# Side-chain swaps in a minibinder against TsaE

The target is the tRNA threonylcarbamoyladenosine biosynthesis protein TsaE from Flavobacteriales.

Target sequence: MEIVIGELSELKAKVTQIIKELPQGLIVVDGAMGAGKTTLIAEICRQLDVTDEPMSPTYPIINEYYSSSYGSIYHIDCYRLESEAEAQNIGMEDYLYSGSYCFVEWADNIKKLLPDNYVRVIVQARENIRIITIDK

Starting binder: RRLRPAGFPPEPIRSFEIGGFRIELHPRNGRFYALVNAPRSRLEEAEAEVRRLFPGDPRLLAQFTDRDGDVLEIFRLRRR

The two are predicted to dock like this:
């Protein structure tokens, strides 16, 4: 399935469509640096009724949010992860296998830790638009 | 009681009561980690206390927010 976001003002409406295709579970979000993965995930989390967002100036590798509708929601960004061993040290596998909504950026950095089953979302930037491909 | 990520021992090797925060020092697999719990409204204060207690650029690795808005943070400390 392919969804096109022509400008930032369309993000909310398009994410409403995207969420209908995202079953609860592990969702790997792929895309180049600056493609808009974190922005997309943040809007998805907002529409999944996340009540509190972190106010840290440094974005951590693992974030847990609480949703009144879905319980725990995880956002994991492996960009700055030193090794798969460190992912294990901080308990990342518990969240990958939790069955909760779990959005993972830069998942190639934890390839050996990933469950066999997950939804893949590909974010591509082309000039001023974003193309979102959902691969179930 | 705040949740603790899997794999950390139940007891820290040291704990600190500083600025109204409990900061726990945990070794794991040749690294040291600092754990701190704080309400969201005081999170920046708690982070500042961690950085004061452990100079050497502790790295925020994880942030867990519970139903009540209380936050557990994990920092990786320098090896020295």

All structures and binding changes here are computed predictions, not laboratory measurements.

## The binder's fourth strand and its neighbours

Round 1 applies p.Pro5Phe, p.Arg28Asn and p.Gln63Phe to the starting binder, the initial incumbent. Pro5 grazes target Tyr95, Arg28 rests on target Asn89, and Gln63 pairs its backbone with target Ile62 and Glu64. The variant is predicted to behave as a severely compromised binder. Its placement is uncertain, and no single swap can be blamed.

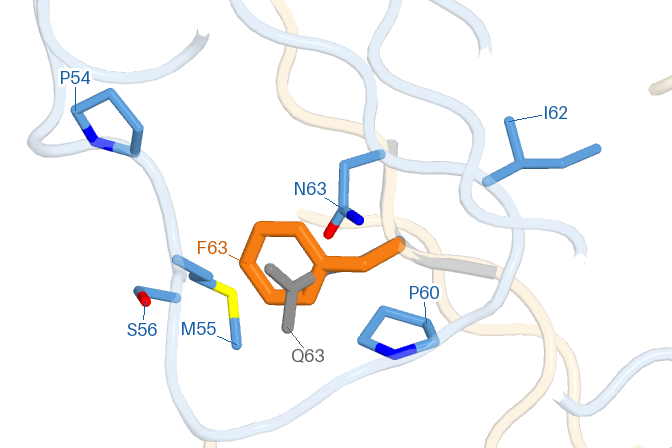
The p.Gln63Phe swap near target Pro60, Ile62 and Asn63, with the old side chain gray, the new one orange and target residues blue. Dashes in these pictures mark polar contacts in a single prediction; only those that persist from model to model count as bonds in the text.

Round 2 combines p.Leu60Phe and p.Phe64Ile. Leu60 lies against target Pro60, and Phe64 against target Ile62, Glu64 and Tyr95. For this variant, predicted binding strength shrinks sharply. No reliable complex emerges; isoleucine may cover too little of the surface that the ring occupied.

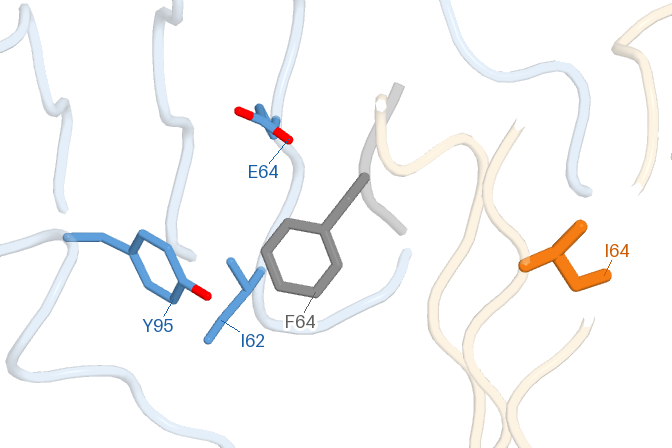
The p.Phe64Ile swap, laid onto the earlier pose, with target Ile62, Glu64 and Tyr95.

Round 3 tests p.Leu61Phe and p.Arg76Tyr. Leu61 makes backbone hydrogen bonds to target Ile61 and Ile62 and touches target Glu86 and Ile90, while Arg76 forms salt bridges with target Glu82 and Glu86. In this model, the swaps appear to leave the binder worse at binding. The pose is uncertain, but tyrosine cannot replace arginine's charge, a plausible cost beside two glutamates.

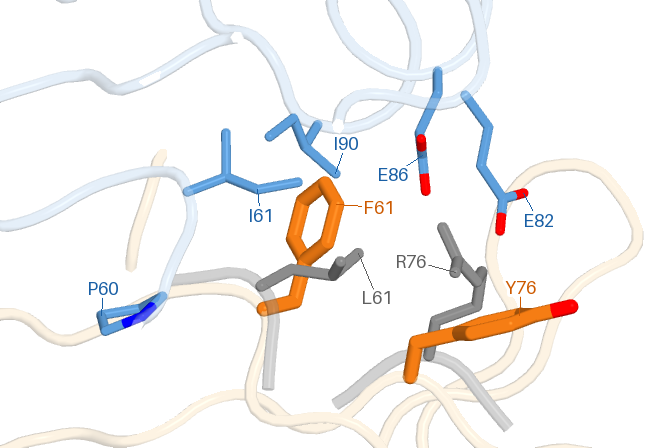
The p.Leu61Phe and p.Arg76Tyr swaps with target Ile61, Glu82, Glu86 and Ile90.

## The interface rim

Round 4 introduces p.Arg40Trp and p.Arg67Thr. Arg40 forms a salt bridge with target Asp52, and Arg67 leans on target Tyr66. The variant behaves, computationally, as a much weaker binder. It has no dependable pose, possibly because a bulky, neutral tryptophan removes the charge pairing.

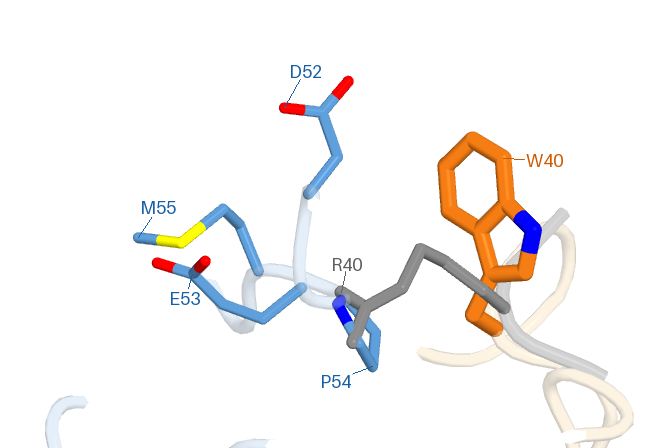
The p.Arg40Trp swap beside target Asp52, Glu53 and Pro54.

Round 5 pairs p.Tyr33Phe with p.Arg59Leu. Tyr33 hydrogen-bonds to target Glu86 and Asn89, and Arg59 touches the like-charged target Arg80. Predicted binding strength falls steeply. The binder cannot be placed with confidence; losing the tyrosine hydroxyl may outweigh any relief of repulsion, or Arg59 may itself be useful.

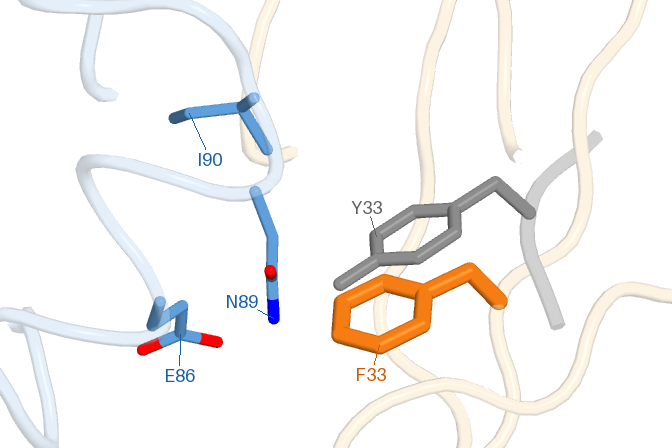
The p.Tyr33Phe swap with target Glu86, Asn89 and Ile90.

Round 6 combines p.Glu47Asp, at a helix position without steady target contact, with p.Leu60Phe, where leucine meets target Pro60. In this model, the pair appears to weaken binding. Asp47 brushes target Ser56, Phe60 contacts target Thr58 and Pro60, and binder Arg59 gains a salt bridge with target Glu82. These added contacts do not explain the decline, though both variants containing Phe60 fare poorly.

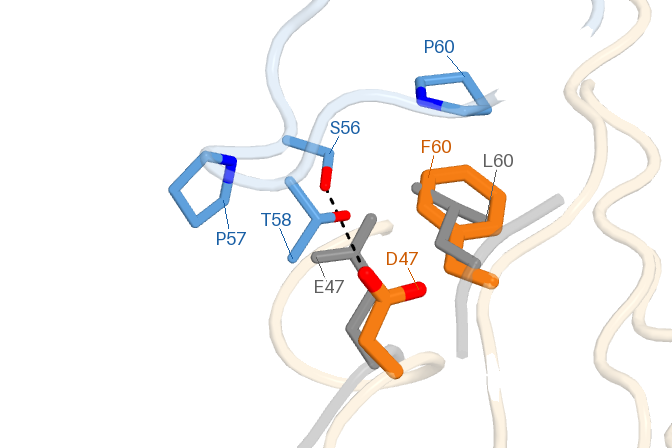
The p.Leu60Phe and p.Glu47Asp swaps near target Ser56, Thr58 and Pro60.

Round 7 tests p.Glu44Arg and p.Arg67Val. Glu44 has no stable target partner, and Arg67 touches target Tyr66. The variant is predicted to be a compromised binder. Arg44 finds no partner either, Val67 retains the tyrosine contact, and binder Gln63 now meets target Pro60. The contacts leave the loss unexplained.

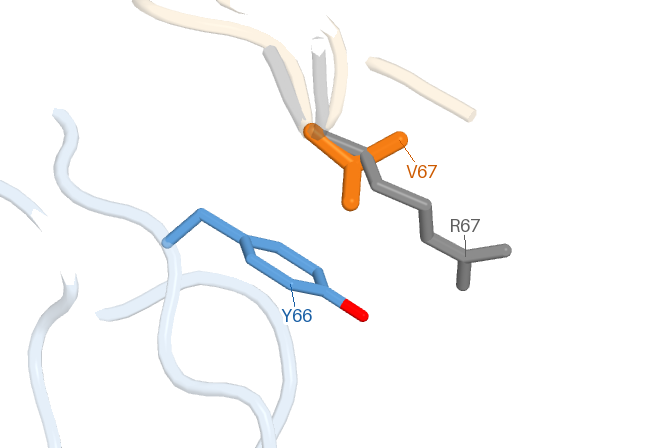
The p.Arg67Val swap beside target Tyr66.

## Around target Asn89

Round 8 brings together p.Arg28Lys, p.Glu47Arg and p.Arg67Ala. Arg28 rests on target Asn89 and Arg67 on target Tyr66, while Glu47 has no steady contact. For this variant, predicted binding strength persists roughly unchanged, and the incumbent stays. Lys28 adds a hydrogen bond to the backbone of target Asn89, Arg47 remains unengaged, and Ala67 still reaches target Tyr66, suggesting that this contact needs no long side chain.

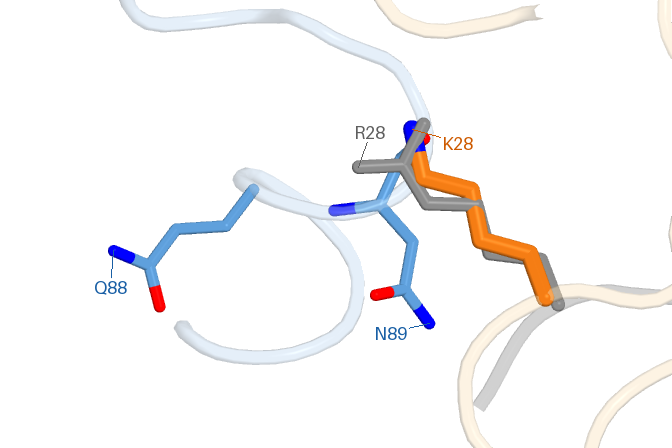
The p.Arg28Lys swap with target Gln88 and Asn89.

Round 9 applies p.Arg28Leu and p.Arg59Gln, replacing the arginines against target Asn89 and Arg80, respectively. In this model, the binder appears far worse at binding. No trustworthy pose remains. Leucine, like the earlier asparagine, may lack the reach and positive charge suited to position 28, although neither is tested alone.

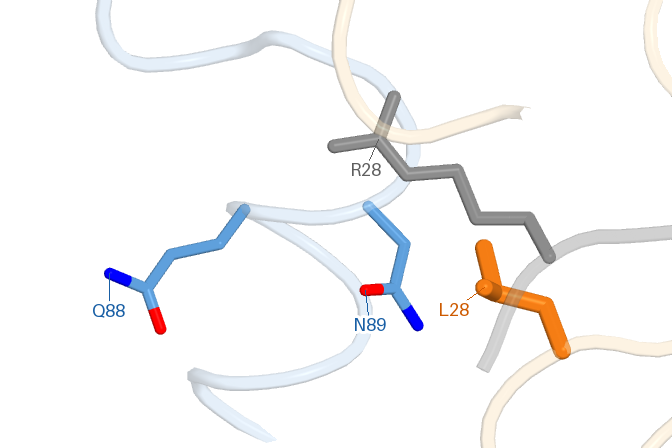
The p.Arg28Leu swap with target Gln88 and Asn89.

Round 10 combines p.Tyr33Glu, p.Arg59Glu and p.Ala62Val. Tyr33 bonds to target Glu86 and Asn89, Arg59 adjoins target Arg80, and Ala62 skims target Pro60 and Ile62. The variant is modelled as a greatly impaired binder. Its placement is unresolved. Glu59 could in principle attract target Arg80, but added negative charge probably suits the region of target Glu82 and Glu86 poorly.

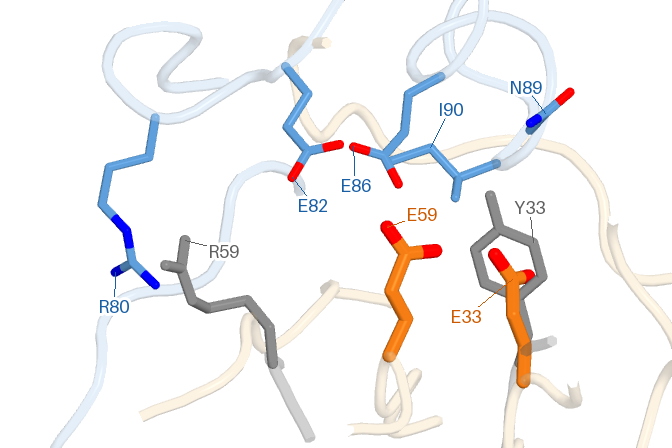
The p.Tyr33Glu and p.Arg59Glu swaps, laid onto the earlier pose, with target Arg80, Glu82, Glu86 and Asn89.

## Near target Tyr65 and Tyr66

Round 11 introduces p.Thr65Arg, p.Ile74Leu and p.Arg80Gln. Thr65 pairs its backbone with target Glu64; binder Ile74 and Arg80 have no steady contacts. Predicted binding strength grows, and the variant becomes the incumbent.

Arg65 keeps the pairing, adds a hydrogen bond to the backbone of target Glu64, and reaches target Asp52 and Tyr65. Leu74 meets target Ile90, while Gln80 stays free. Binder Ala62 and Gln63 settle against target Ile62 and Pro60, respectively, though binder Leu61 loses target Glu86. Arginine's reach toward an acidic residue and leucine's nonpolar contact may both contribute.

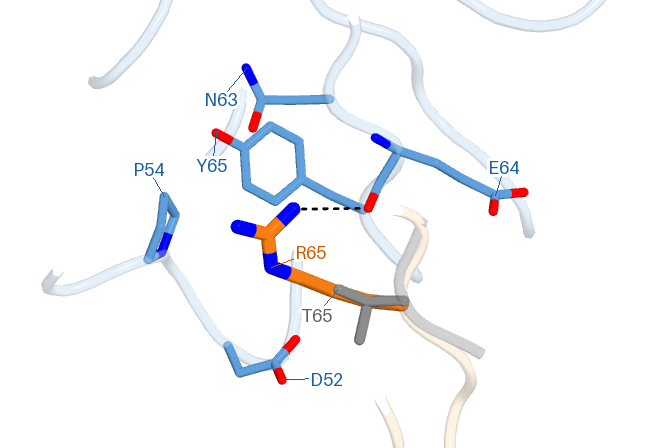
The p.Thr65Arg swap with target Asp52, Asn63, Glu64 and Tyr65.

Round 12 tests p.Asp66Ser and p.Arg67Ala. Asp66 grazes target Tyr66, and Arg67 lies against it. In this model, the swaps appear to improve binding, and both are carried forward. The tyrosine contacts persist, and binder Arg65 gains a hydrogen bond to target Asn63. Smaller neighbours may let Arg65 settle, but Ala67 also featured in a neutral variant and cannot take the credit alone.

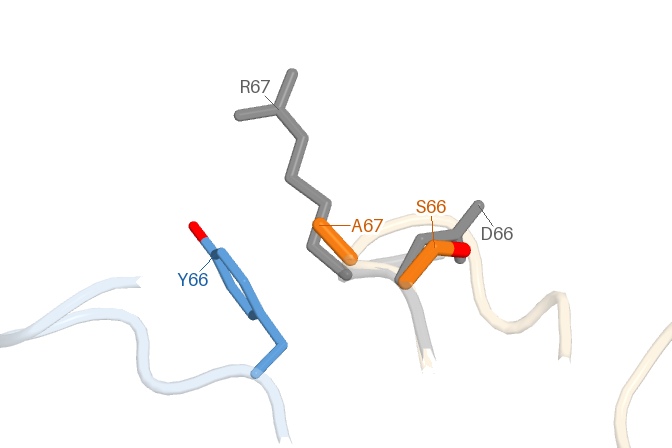
The p.Arg67Ala and p.Asp66Ser swaps beside target Tyr66.

## Binder loops and flanking strands

Round 13 combines p.Arg28Lys, p.Phe54Glu and p.Asp68Glu. In the incumbent, Arg28 only brushes target Asn89, and the other two lack steady contacts. The variant is predicted to bind about as well as the incumbent and is not retained. Lys28 again rests on target Asn89 and bonds to its backbone, while neither glutamate engages. Any benefit may be small or offset by the other swaps.

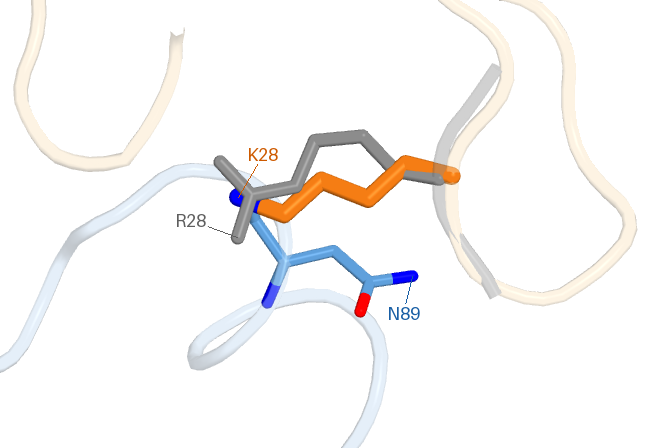
The p.Arg28Lys swap beside target Asn89.

Round 14 applies p.Gly19Pro and p.Asp57Glu to loop residues with no lasting target contact. For this variant, computed binding strength shrinks. Neither replacement engages the target, so contacts offer no explanation; proline may restrict a loop that relies on glycine's flexibility.

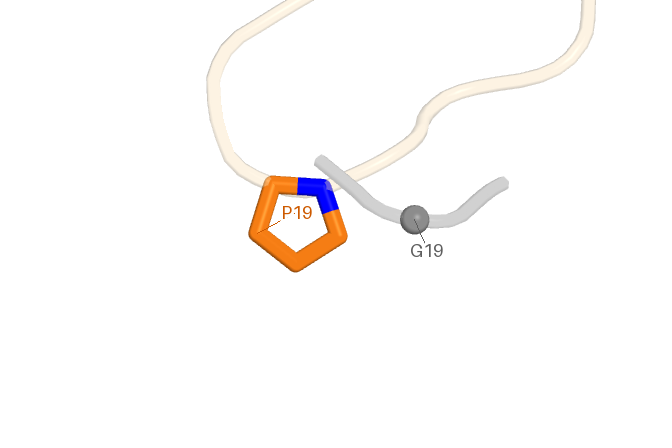
The p.Gly19Pro swap, with the old binder laid onto the new pose and no target residue close enough to draw.

Round 15 pairs p.Arg28Lys with p.Glu73Asp. Arg28 skims target Asn89, and Glu73 has no steady partner. In this model, the binder appears better at binding, and the variant becomes the incumbent. Lys28 again contacts target Asn89 and bonds to its backbone, Asp73 remains unengaged, and binder Leu61 regains target Glu86. Since Lys28 made the same bond in two neutral variants, its benefit may depend on the accompanying swaps.

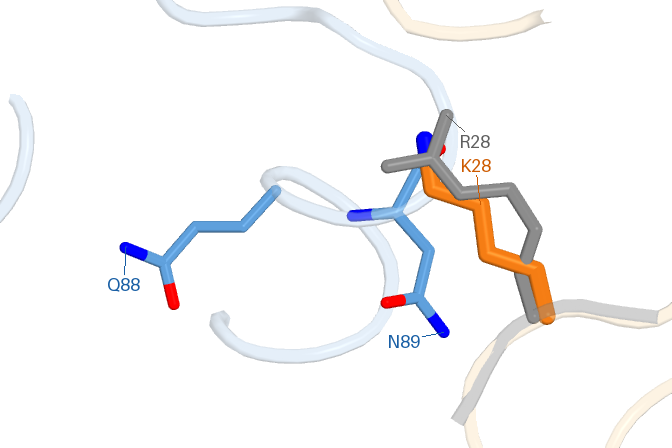
The p.Arg28Lys swap with target Gln88 and Asn89.

Round 16 tests p.Leu3Met, p.Leu60Ile and p.Arg78Pro. Leu3 grazes target Glu64, Leu60 now lies on target Thr58 and Pro60, and Arg78 has no steady contact. The variant is predicted to behave as an improved binder and is kept. Met3 and Ile60 preserve their predecessors' contacts, Pro78 adds none, and binder Arg31 loses a salt bridge with target Glu86. The contacts do not account for the gain, although isoleucine's branching generally suits a strand.

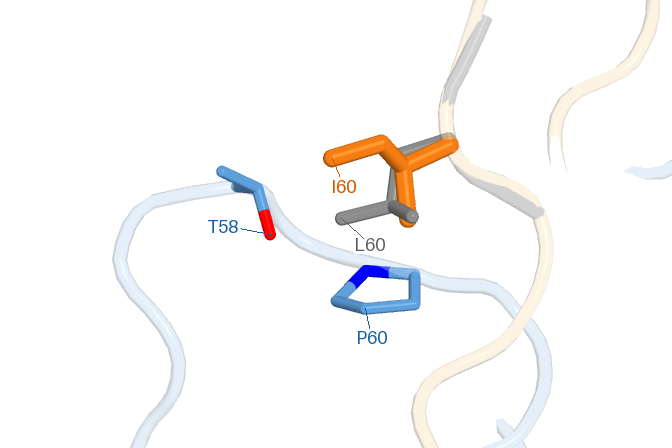
The p.Leu60Ile swap with target Thr58 and Pro60.

## The whole interface

The best design carries the swaps of rounds 11, 12, 15 and 16. It has a confidently modelled interface and is predicted to bind far better than the starting binder.

Final binder: RRMRPAGFPPEPIRSFEIGGFRIELHPKNGRFYALVNAPRSRLEEAEAEVRRLFPGDPRILAQFRSADGDVLDLFRLPRQ

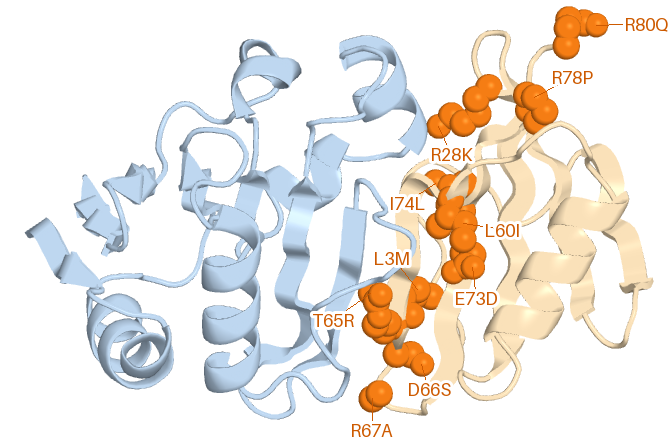
The final complex, with the target pale blue, the binder pale orange and side chains that differ from the start as orange spheres.

The predictions favor a binder strand whose backbone, at positions 61, 63 and 65, pairs with target Ile61, Ile62 and Glu64. Along it, they favor aliphatic residues at 60 and 61, Phe64 against target Ile62 and Tyr95, a long, basic Arg65, and small residues at 66 and 67. Binder Phe8, Tyr33, Leu61 and Leu74 supply nonpolar cover for target Ile90.

Around this core, the favored designs keep binder Arg31 and Arg76 at the target's Glu82–Glu86 patch and Arg40 at target Asp52, with Lys28, Asn29 and Tyr33 hydrogen-bonding to target Asn89.

Because every swap is tested in combination, the cautions are inferences. The predictions argue against phenylalanine at binder positions 60, 61 or 63, replacing Tyr33 or Phe64, and removing positive charge at 28, 40 or 76. They also favor keeping binder Arg59, despite the like charge of nearby target Arg80.